User: My target is a VOC family protein from Streptomyces: MSILKTYARLWTDDLDRALPLLAELTGAEPDLRLAFHSVELAAIGDFLVIAGPAEERAKYAHASATVVVEDLDALAMTLQAADATVTTPTTSGPTGRFLYARHADGSEVEYVEWTPEVIRRVIHR

The starting design is a 65-residue minibinder: MSEVIKKGLELVEEMIEAAKEGDNEKEFELLQEFHDLVKAHPEYQEELVDIFDDYFDRELEIRKR

The predicted pose of the binder on its target:
Amino acid sequence: MSILKTYARLWTDDLDRALPLLAELTGAEPDLRLAFHSVELAAIGDFLVIAGPAEERAKYAHASATVVVEDLDALAMTLQAADATVTTPTTSGPTGRFLYARHADGSEVEYVEWTPEVIRRVIHR
Amino acid sequence: MSEVIKKGLELVEEMIEAAKEGDNEKEFELLQEFHDLVKAHPEYQEELVDIFDDYFDRELEIRKR
Repeated sequence: MSILKTYARLWTDDLDRALPLLAELTGAEPDLRLAFHSVELAAIGDFLVIAGPAEERAKYAHASATVVVEDLDALAMTLQAADATVTTPTTSGPTGRFLYARHADGSEVEYVEWTPEVIRRVIHR
Repeated sequence: MSEVIKKGLELVEEMIEAAKEGDNEKEFELLQEFHDLVKAHPEYQEELVDIFDDYFDRELEIRKR
């Protein structure tokens, strides 16, 4: 189990308005820009920006971070041993599998296992 | 060209068309099918990954406005 990348999550109603500042601050262009249900997601530097109408993006506001790991099943075992609660079970997403967990201290995080093609794009480009 | 590579190329074109149409659910279904193709054919992983990288670049351009 190894962490490949950690994202700070941001929420906006307009991705095109949000991205220029982030591009300037990070010195990067977006690695990914994809739709998922009623929201659009963009990965830029160490930010994951979740864009959409207020009621749609609010569904994702409970988690402060997205953490990409090599092995989601191994991570889930580590979380369980540390008394974390899985609040969203392992589910298919646009970049691979994900789950949400609330740590024993109350913080909530999305954990993602990327597919090889997404790893290649973001990590090994 | 192998059947696997041909399928990968077809899926990317279909995903791009779904993106242009704003059909997020169709794009997601096709994306899952592409991921499954890569998983089922590790012998073609390098080629399929290259095909998919082109999809990400094209997706970025479609969503820029």

How does it sit?

Advisor: All structures and outcomes here are computed predictions, not measurements. The binder's second helix lies against target Phe36, Pro94 and Glu117. Its third helix runs past target Arg120 and Arg121 to the strand carrying Leu32 through Ala35. Each variant is compared with the parent, the best design so far.

User: Binder Phe52 rests against target Glu117. Predict the consequence of Phe52Arg for engagement.

Advisor: Probably much weaker engagement. No reliable bound arrangement emerges. Despite the nearby acid, this position may need a nonpolar ring.

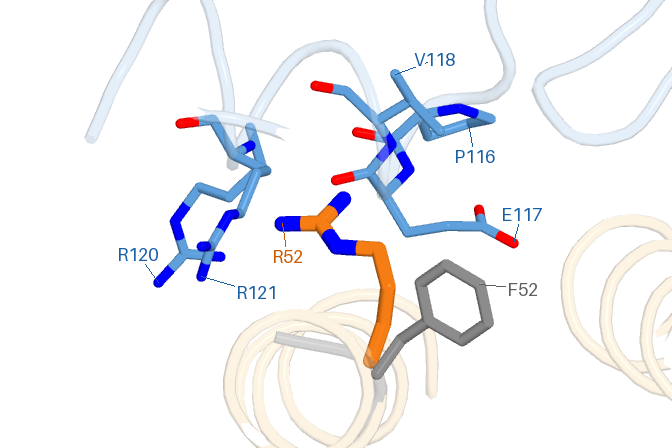
Phe52Arg overlaid on the parent's pose near target Glu117 and Val118, with the old side chain gray, the new orange and target residues blue. Dashes in these pictures mark polar contacts in a single prediction; only those that persist from model to model count as bonds in the text.

User: Binder Asp53 forms a salt bridge with target Arg121. What happens to affinity with Asp53Val?

Advisor: Predicted affinity falls, and the binder's placement becomes uncertain. Valine cannot pair with arginine's charge, which likely explains the loss.

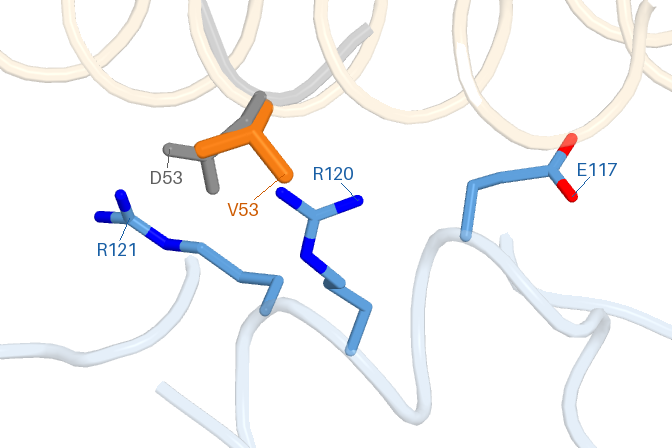
Asp53Val near target Arg120 and Arg121.

User: Would Phe52Tyr, keeping a ring beside target Glu117, make binding worse or better?

Advisor: Worse, in the prediction. Tyrosine also reaches target Val118, but binder Phe56 loses that contact and binder Glu46 loses its bridge to target Arg120. As with arginine, added polarity seems unwelcome.

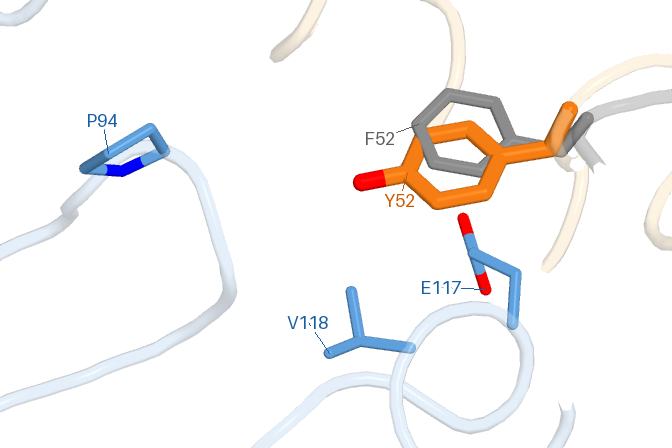
Phe52Tyr near target Pro94, Glu117 and Val118.

User: Binder Phe28 nestles against target Phe36 and Ser92 through Pro94, while binder Asp57 pairs with target Arg121. Would Phe28Tyr + Asp57Glu leave binding unaffected?

Advisor: No, binding is expected to drop, with no dependable placement. Either the added hydroxyl or the longer acid could be responsible.

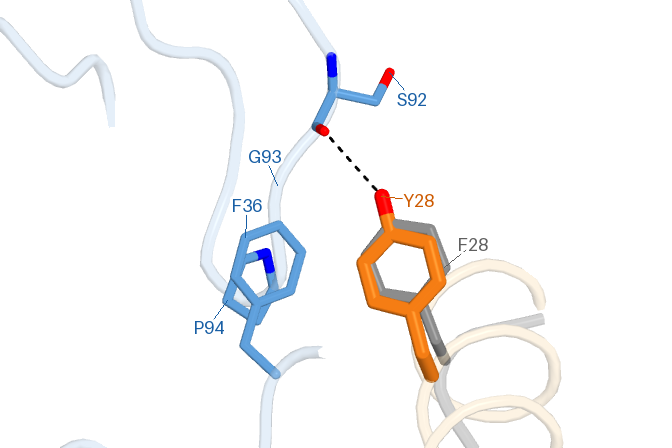
Phe28Tyr near target Phe36 and Pro94.

User: Predict the consequence of Asp57Phe, replacing that partner of target Arg121.

Advisor: Probably weaker engagement. The ring only grazes Arg121, and binder Phe56 loses target Val118. The missing salt bridge is the likely cost.

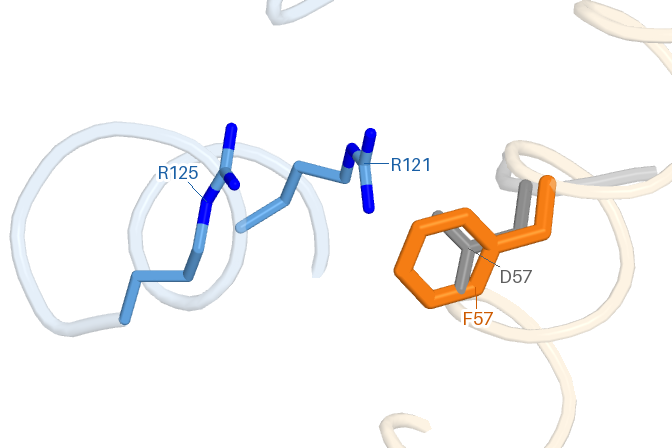
Asp57Phe near target Arg121 and Arg125.

User: Binder Glu46 bridges to target Arg120. What does Glu46Gln do to affinity?

Advisor: Modelled affinity falls. Glutamine still hydrogen-bonds to Arg120, but a neutral amide probably suits this positive patch less well.

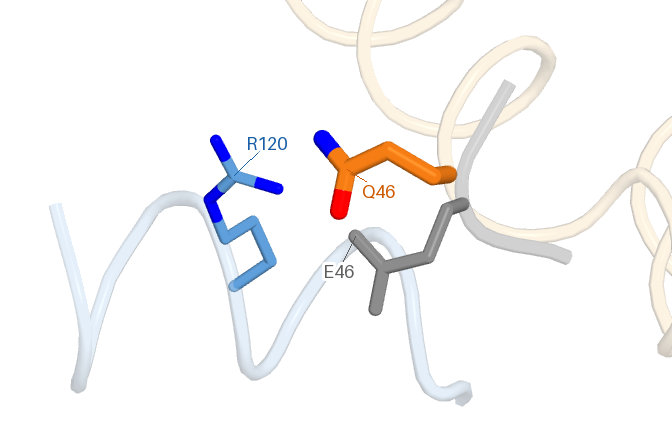
Glu46Gln beside target Arg120.

User: Binder Gln32 hydrogen-bonds to the backbone of target Gly93, on the loop that binder Phe28 covers. Would Phe28Ser + Gln32Leu bind worse or better?

Advisor: Worse, by prediction, and the complex is poorly defined. Serine gives up the ring's broad surface and leucine's side chain cannot hydrogen-bond, so either could matter.

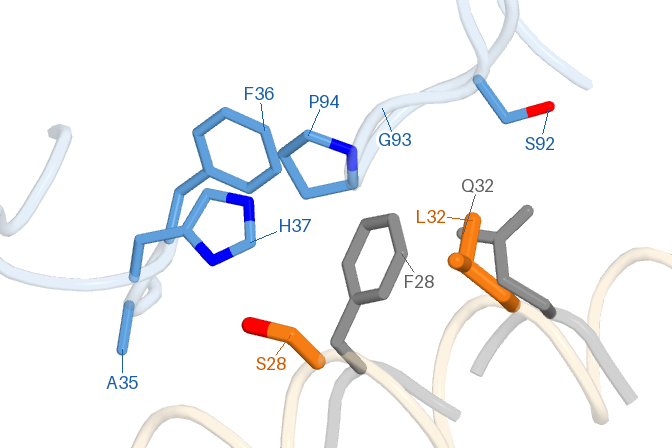
Phe28Ser + Gln32Leu near target Phe36, Gly93 and Pro94.

User: Binder Arg65 just brushes target Asp16. Is it true that Arg65Asn leaves binding unaffected?

Advisor: Yes, predicted binding is essentially unaffected. Asparagine makes the same glancing contact, suggesting the tail contributes little here. The parent stays.

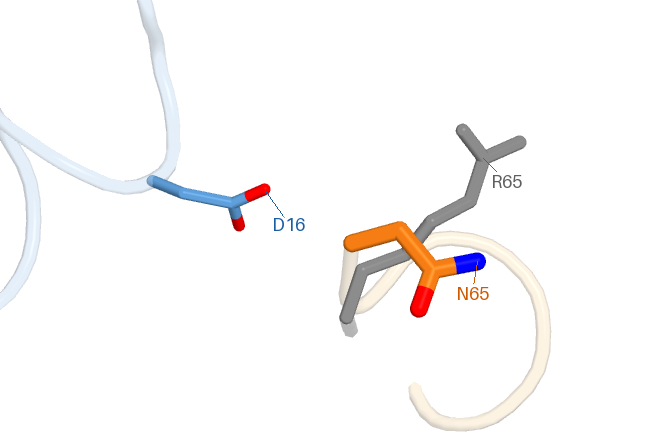
Arg65Asn beside target Asp16.

User: Binder Gln45 lightly touches target Pro116. Predict the effect of Gln45Glu.

Advisor: Probably no change in engagement, so the parent stays. The contact remains marginal. Binder Glu46 loses its bridge to target Arg120, suggesting that this particular pairing is sometimes dispensable.

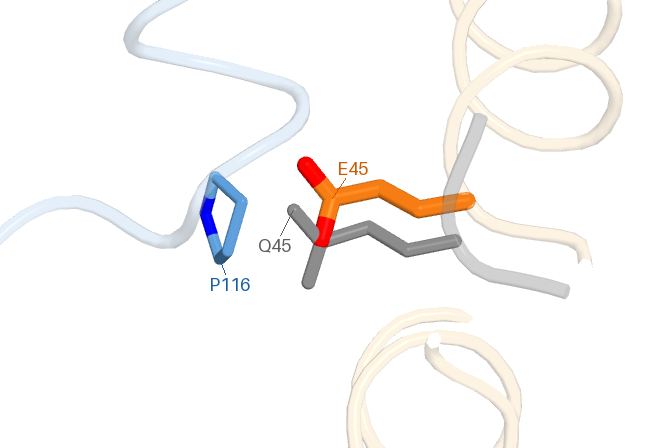
Gln45Glu beside target Pro116.

User: Binder Leu60 lies against target Pro30 and Arg33, while binder Ile62 makes no lasting target contact. What happens with Leu60Ile + Ile62Val?

Advisor: Predicted affinity rises, and this becomes the parent. Ile60 touches the same residues and Val62 stays off the target, so the contacts neither explain the gain nor assign it to one change.

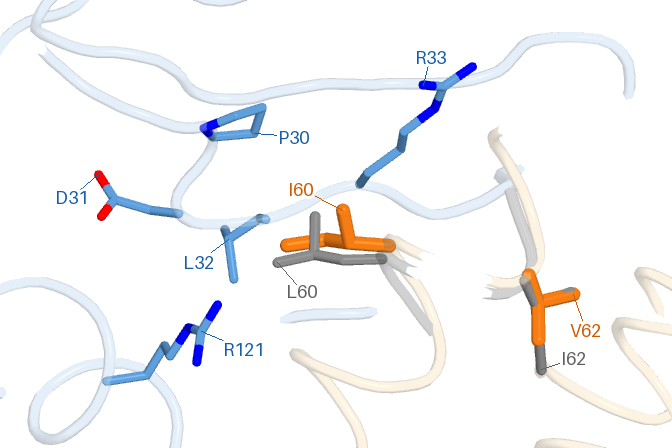
Leu60Ile + Ile62Val with target Pro30 through Arg33.

User: Binder Leu31 leans on target Pro94. Hypothetically, is Leu31Ile worse or better?

Advisor: Better, as modelled, and it is carried forward. Isoleucine keeps Pro94. Binder Val49 gains target Pro116, while binder Val38 and Phe56 lose target Glu117 and Leu34, respectively. Branching nearer the backbone may subtly reseat the helices.

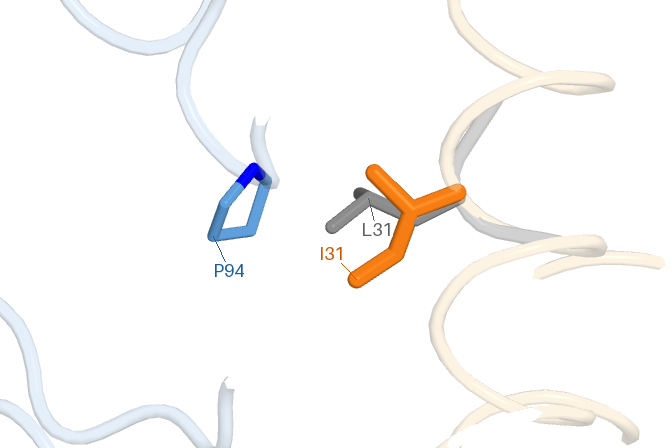
Leu31Ile beside target Pro94.

User: Binder Glu59 touches target Leu34. Binder Arg63 lies along target Arg33 through Ala35, with a backbone hydrogen bond to Arg33 and a salt bridge to target Glu40. Would Glu59Met + Arg63Lys leave binding unaffected?

Advisor: No, predicted binding drops sharply. Lysine keeps both bonds but loses Ala35, and methionine merely skims Arg33. Binder Ile60 also loses target Leu32 and Arg33. A looser fit along the strand may be the cause, through either change.

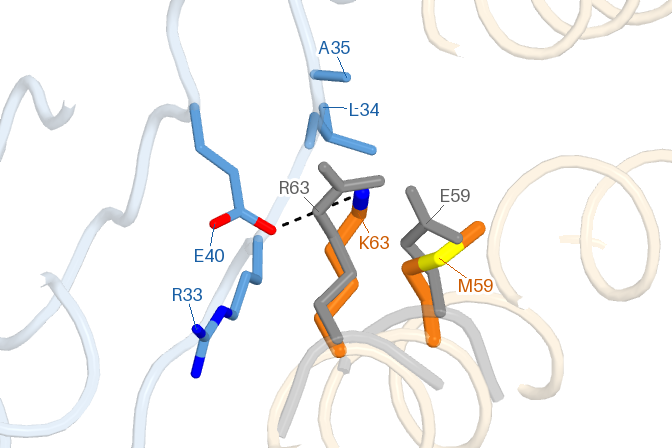
Glu59Met + Arg63Lys near target Arg33, Leu34, Ala35 and Glu40.

User: Binder Asp57 still pairs with target Arg121. Predict the consequence of Asp57Gly.

Advisor: Probably far weaker engagement. Glycine hardly reaches Arg121. Like phenylalanine it forfeits the salt bridge, and it may also destabilize the helix.

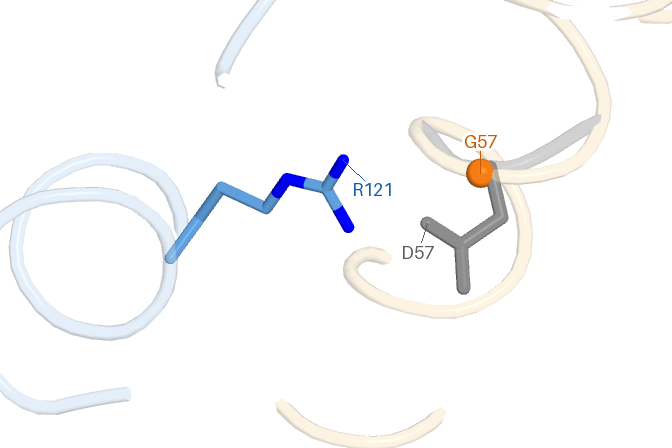
Asp57Gly beside target Arg121.

User: Binder Asn24 touches target Ala35 and hydrogen-bonds to the backbone of target His37. What happens to affinity with Asn24Ile?

Advisor: Computed affinity falls steeply. Isoleucine keeps Ala35, but the backbone bond disappears, as does binder Glu25's hydrogen bond to His37. These polar links appear to anchor this end of the helix.

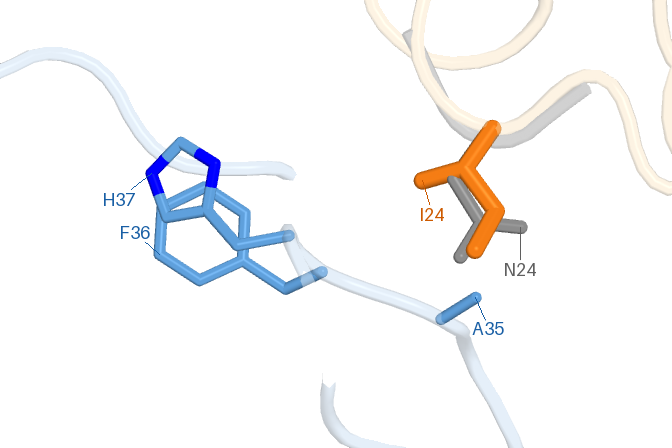
Asn24Ile near target Ala35, Phe36 and His37.

User: Binder Val49 sits against target Pro116, Glu117 and Arg120, and binder Lys64 grazes target Asp16 and Arg33. Would Val49Tyr + Lys64Arg be worse or better?

Advisor: Much worse, in the prediction. Tyrosine keeps valine's neighbours and arginine stays peripheral, but binder Gln45 and Tyr55 lose target Pro116 and Leu34, respectively. Crowding by the ring is plausible, though the two changes cannot be separated.

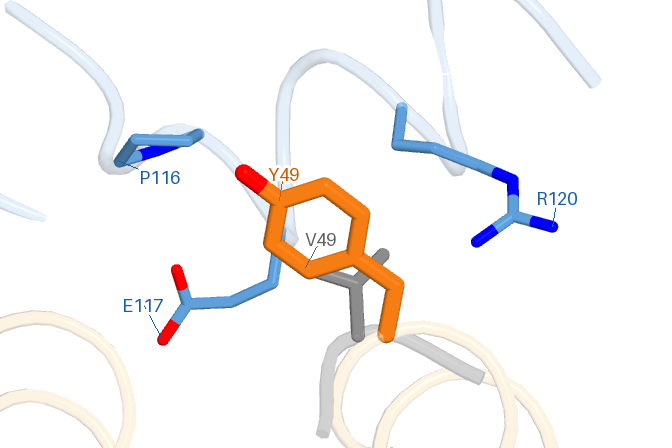
Val49Tyr near target Pro116, Glu117 and Arg120.

User: Binder Phe56 contacts target Leu32, Val118 and Arg121. Is binding unaffected by Phe56Met?

Advisor: No, binding is predicted to rise, making this the parent. Methionine keeps Leu32 and Arg121 and trades Val118 for target Arg33 and Leu34. Binder Phe52 picks up Val118, and binder Asp53 adds a backbone hydrogen bond to Arg121. A flexible nonpolar chain may follow the strand better than a rigid ring.

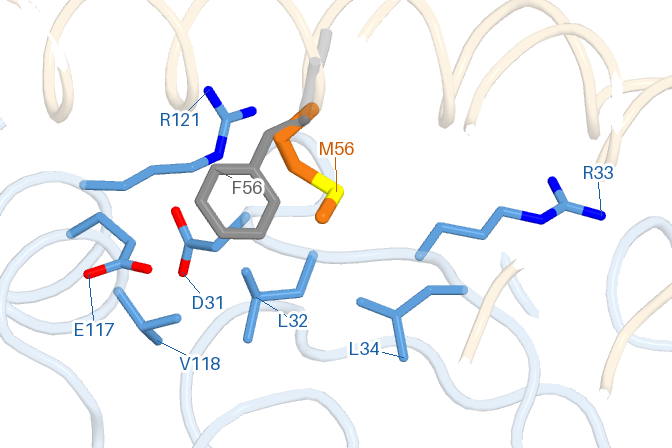
Phe56Met near target Leu32, Arg33, Leu34, Val118 and Arg121.

User: Binder Glu59 now only brushes target Arg33 and Leu34. Predict the effect of Glu59Gln.

Advisor: Probably weaker engagement. Glutamine grazes only Arg33, and binder Glu46 loses its bridge to target Arg120. These contacts explain little, though the acid may attract Arg33 from a distance.

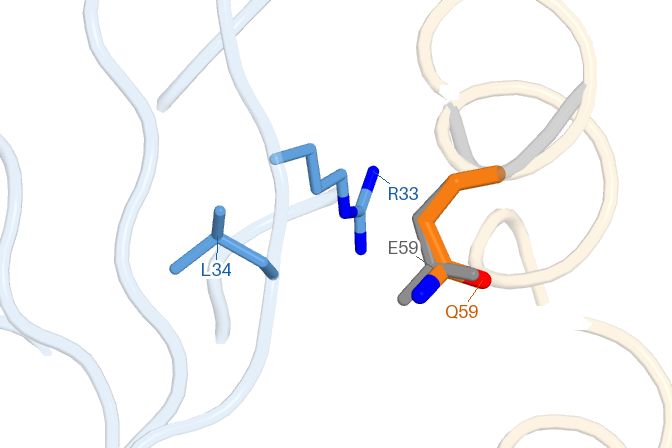
Glu59Gln near target Arg33 and Leu34.

User: Which design is best overall?

Advisor: The one carrying Leu31Ile + Phe56Met + Leu60Ile + Ile62Val, predicted to bind far better than the start: MSEVIKKGLELVEEMIEAAKEGDNEKEFELIQEFHDLVKAHPEYQEELVDIFDDYMDREIEVRKR

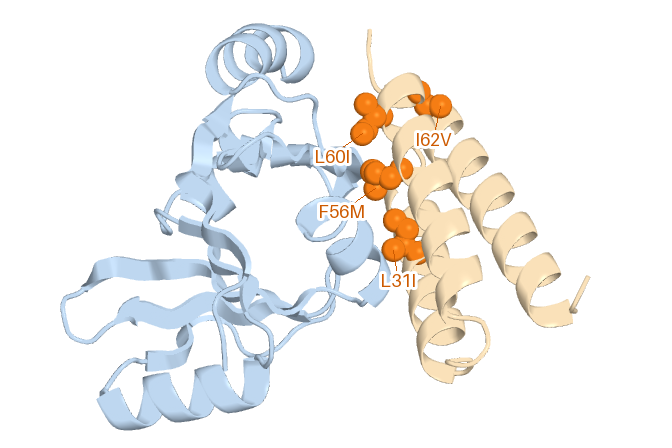
The final complex, with the target pale blue, the binder pale orange and the changed side chains as orange spheres.

User: What does this target want from a binder?

Advisor: The predictions favor a nonpolar centre with polar anchors around it. Binder Phe28 and Ile31 cover the target's Pro94 loop, binder Phe52 meets target Glu117 and Val118, and flexible Met56 and branched Ile60 on the binder line the target's Pro30 to Leu34 stretch.

They also favor acids at binder positions 46, 53 and 57, facing target Arg120 and Arg121, along with binder Glu59 near target Arg33 and binder Asn24 bonding to target His37. They disfavor removing those acids or that hydrogen bond, and adding polarity at binder position 52. Keeping binder Phe28, Gln32, Val49 and Arg63 also looks prudent, though that evidence comes only from paired changes.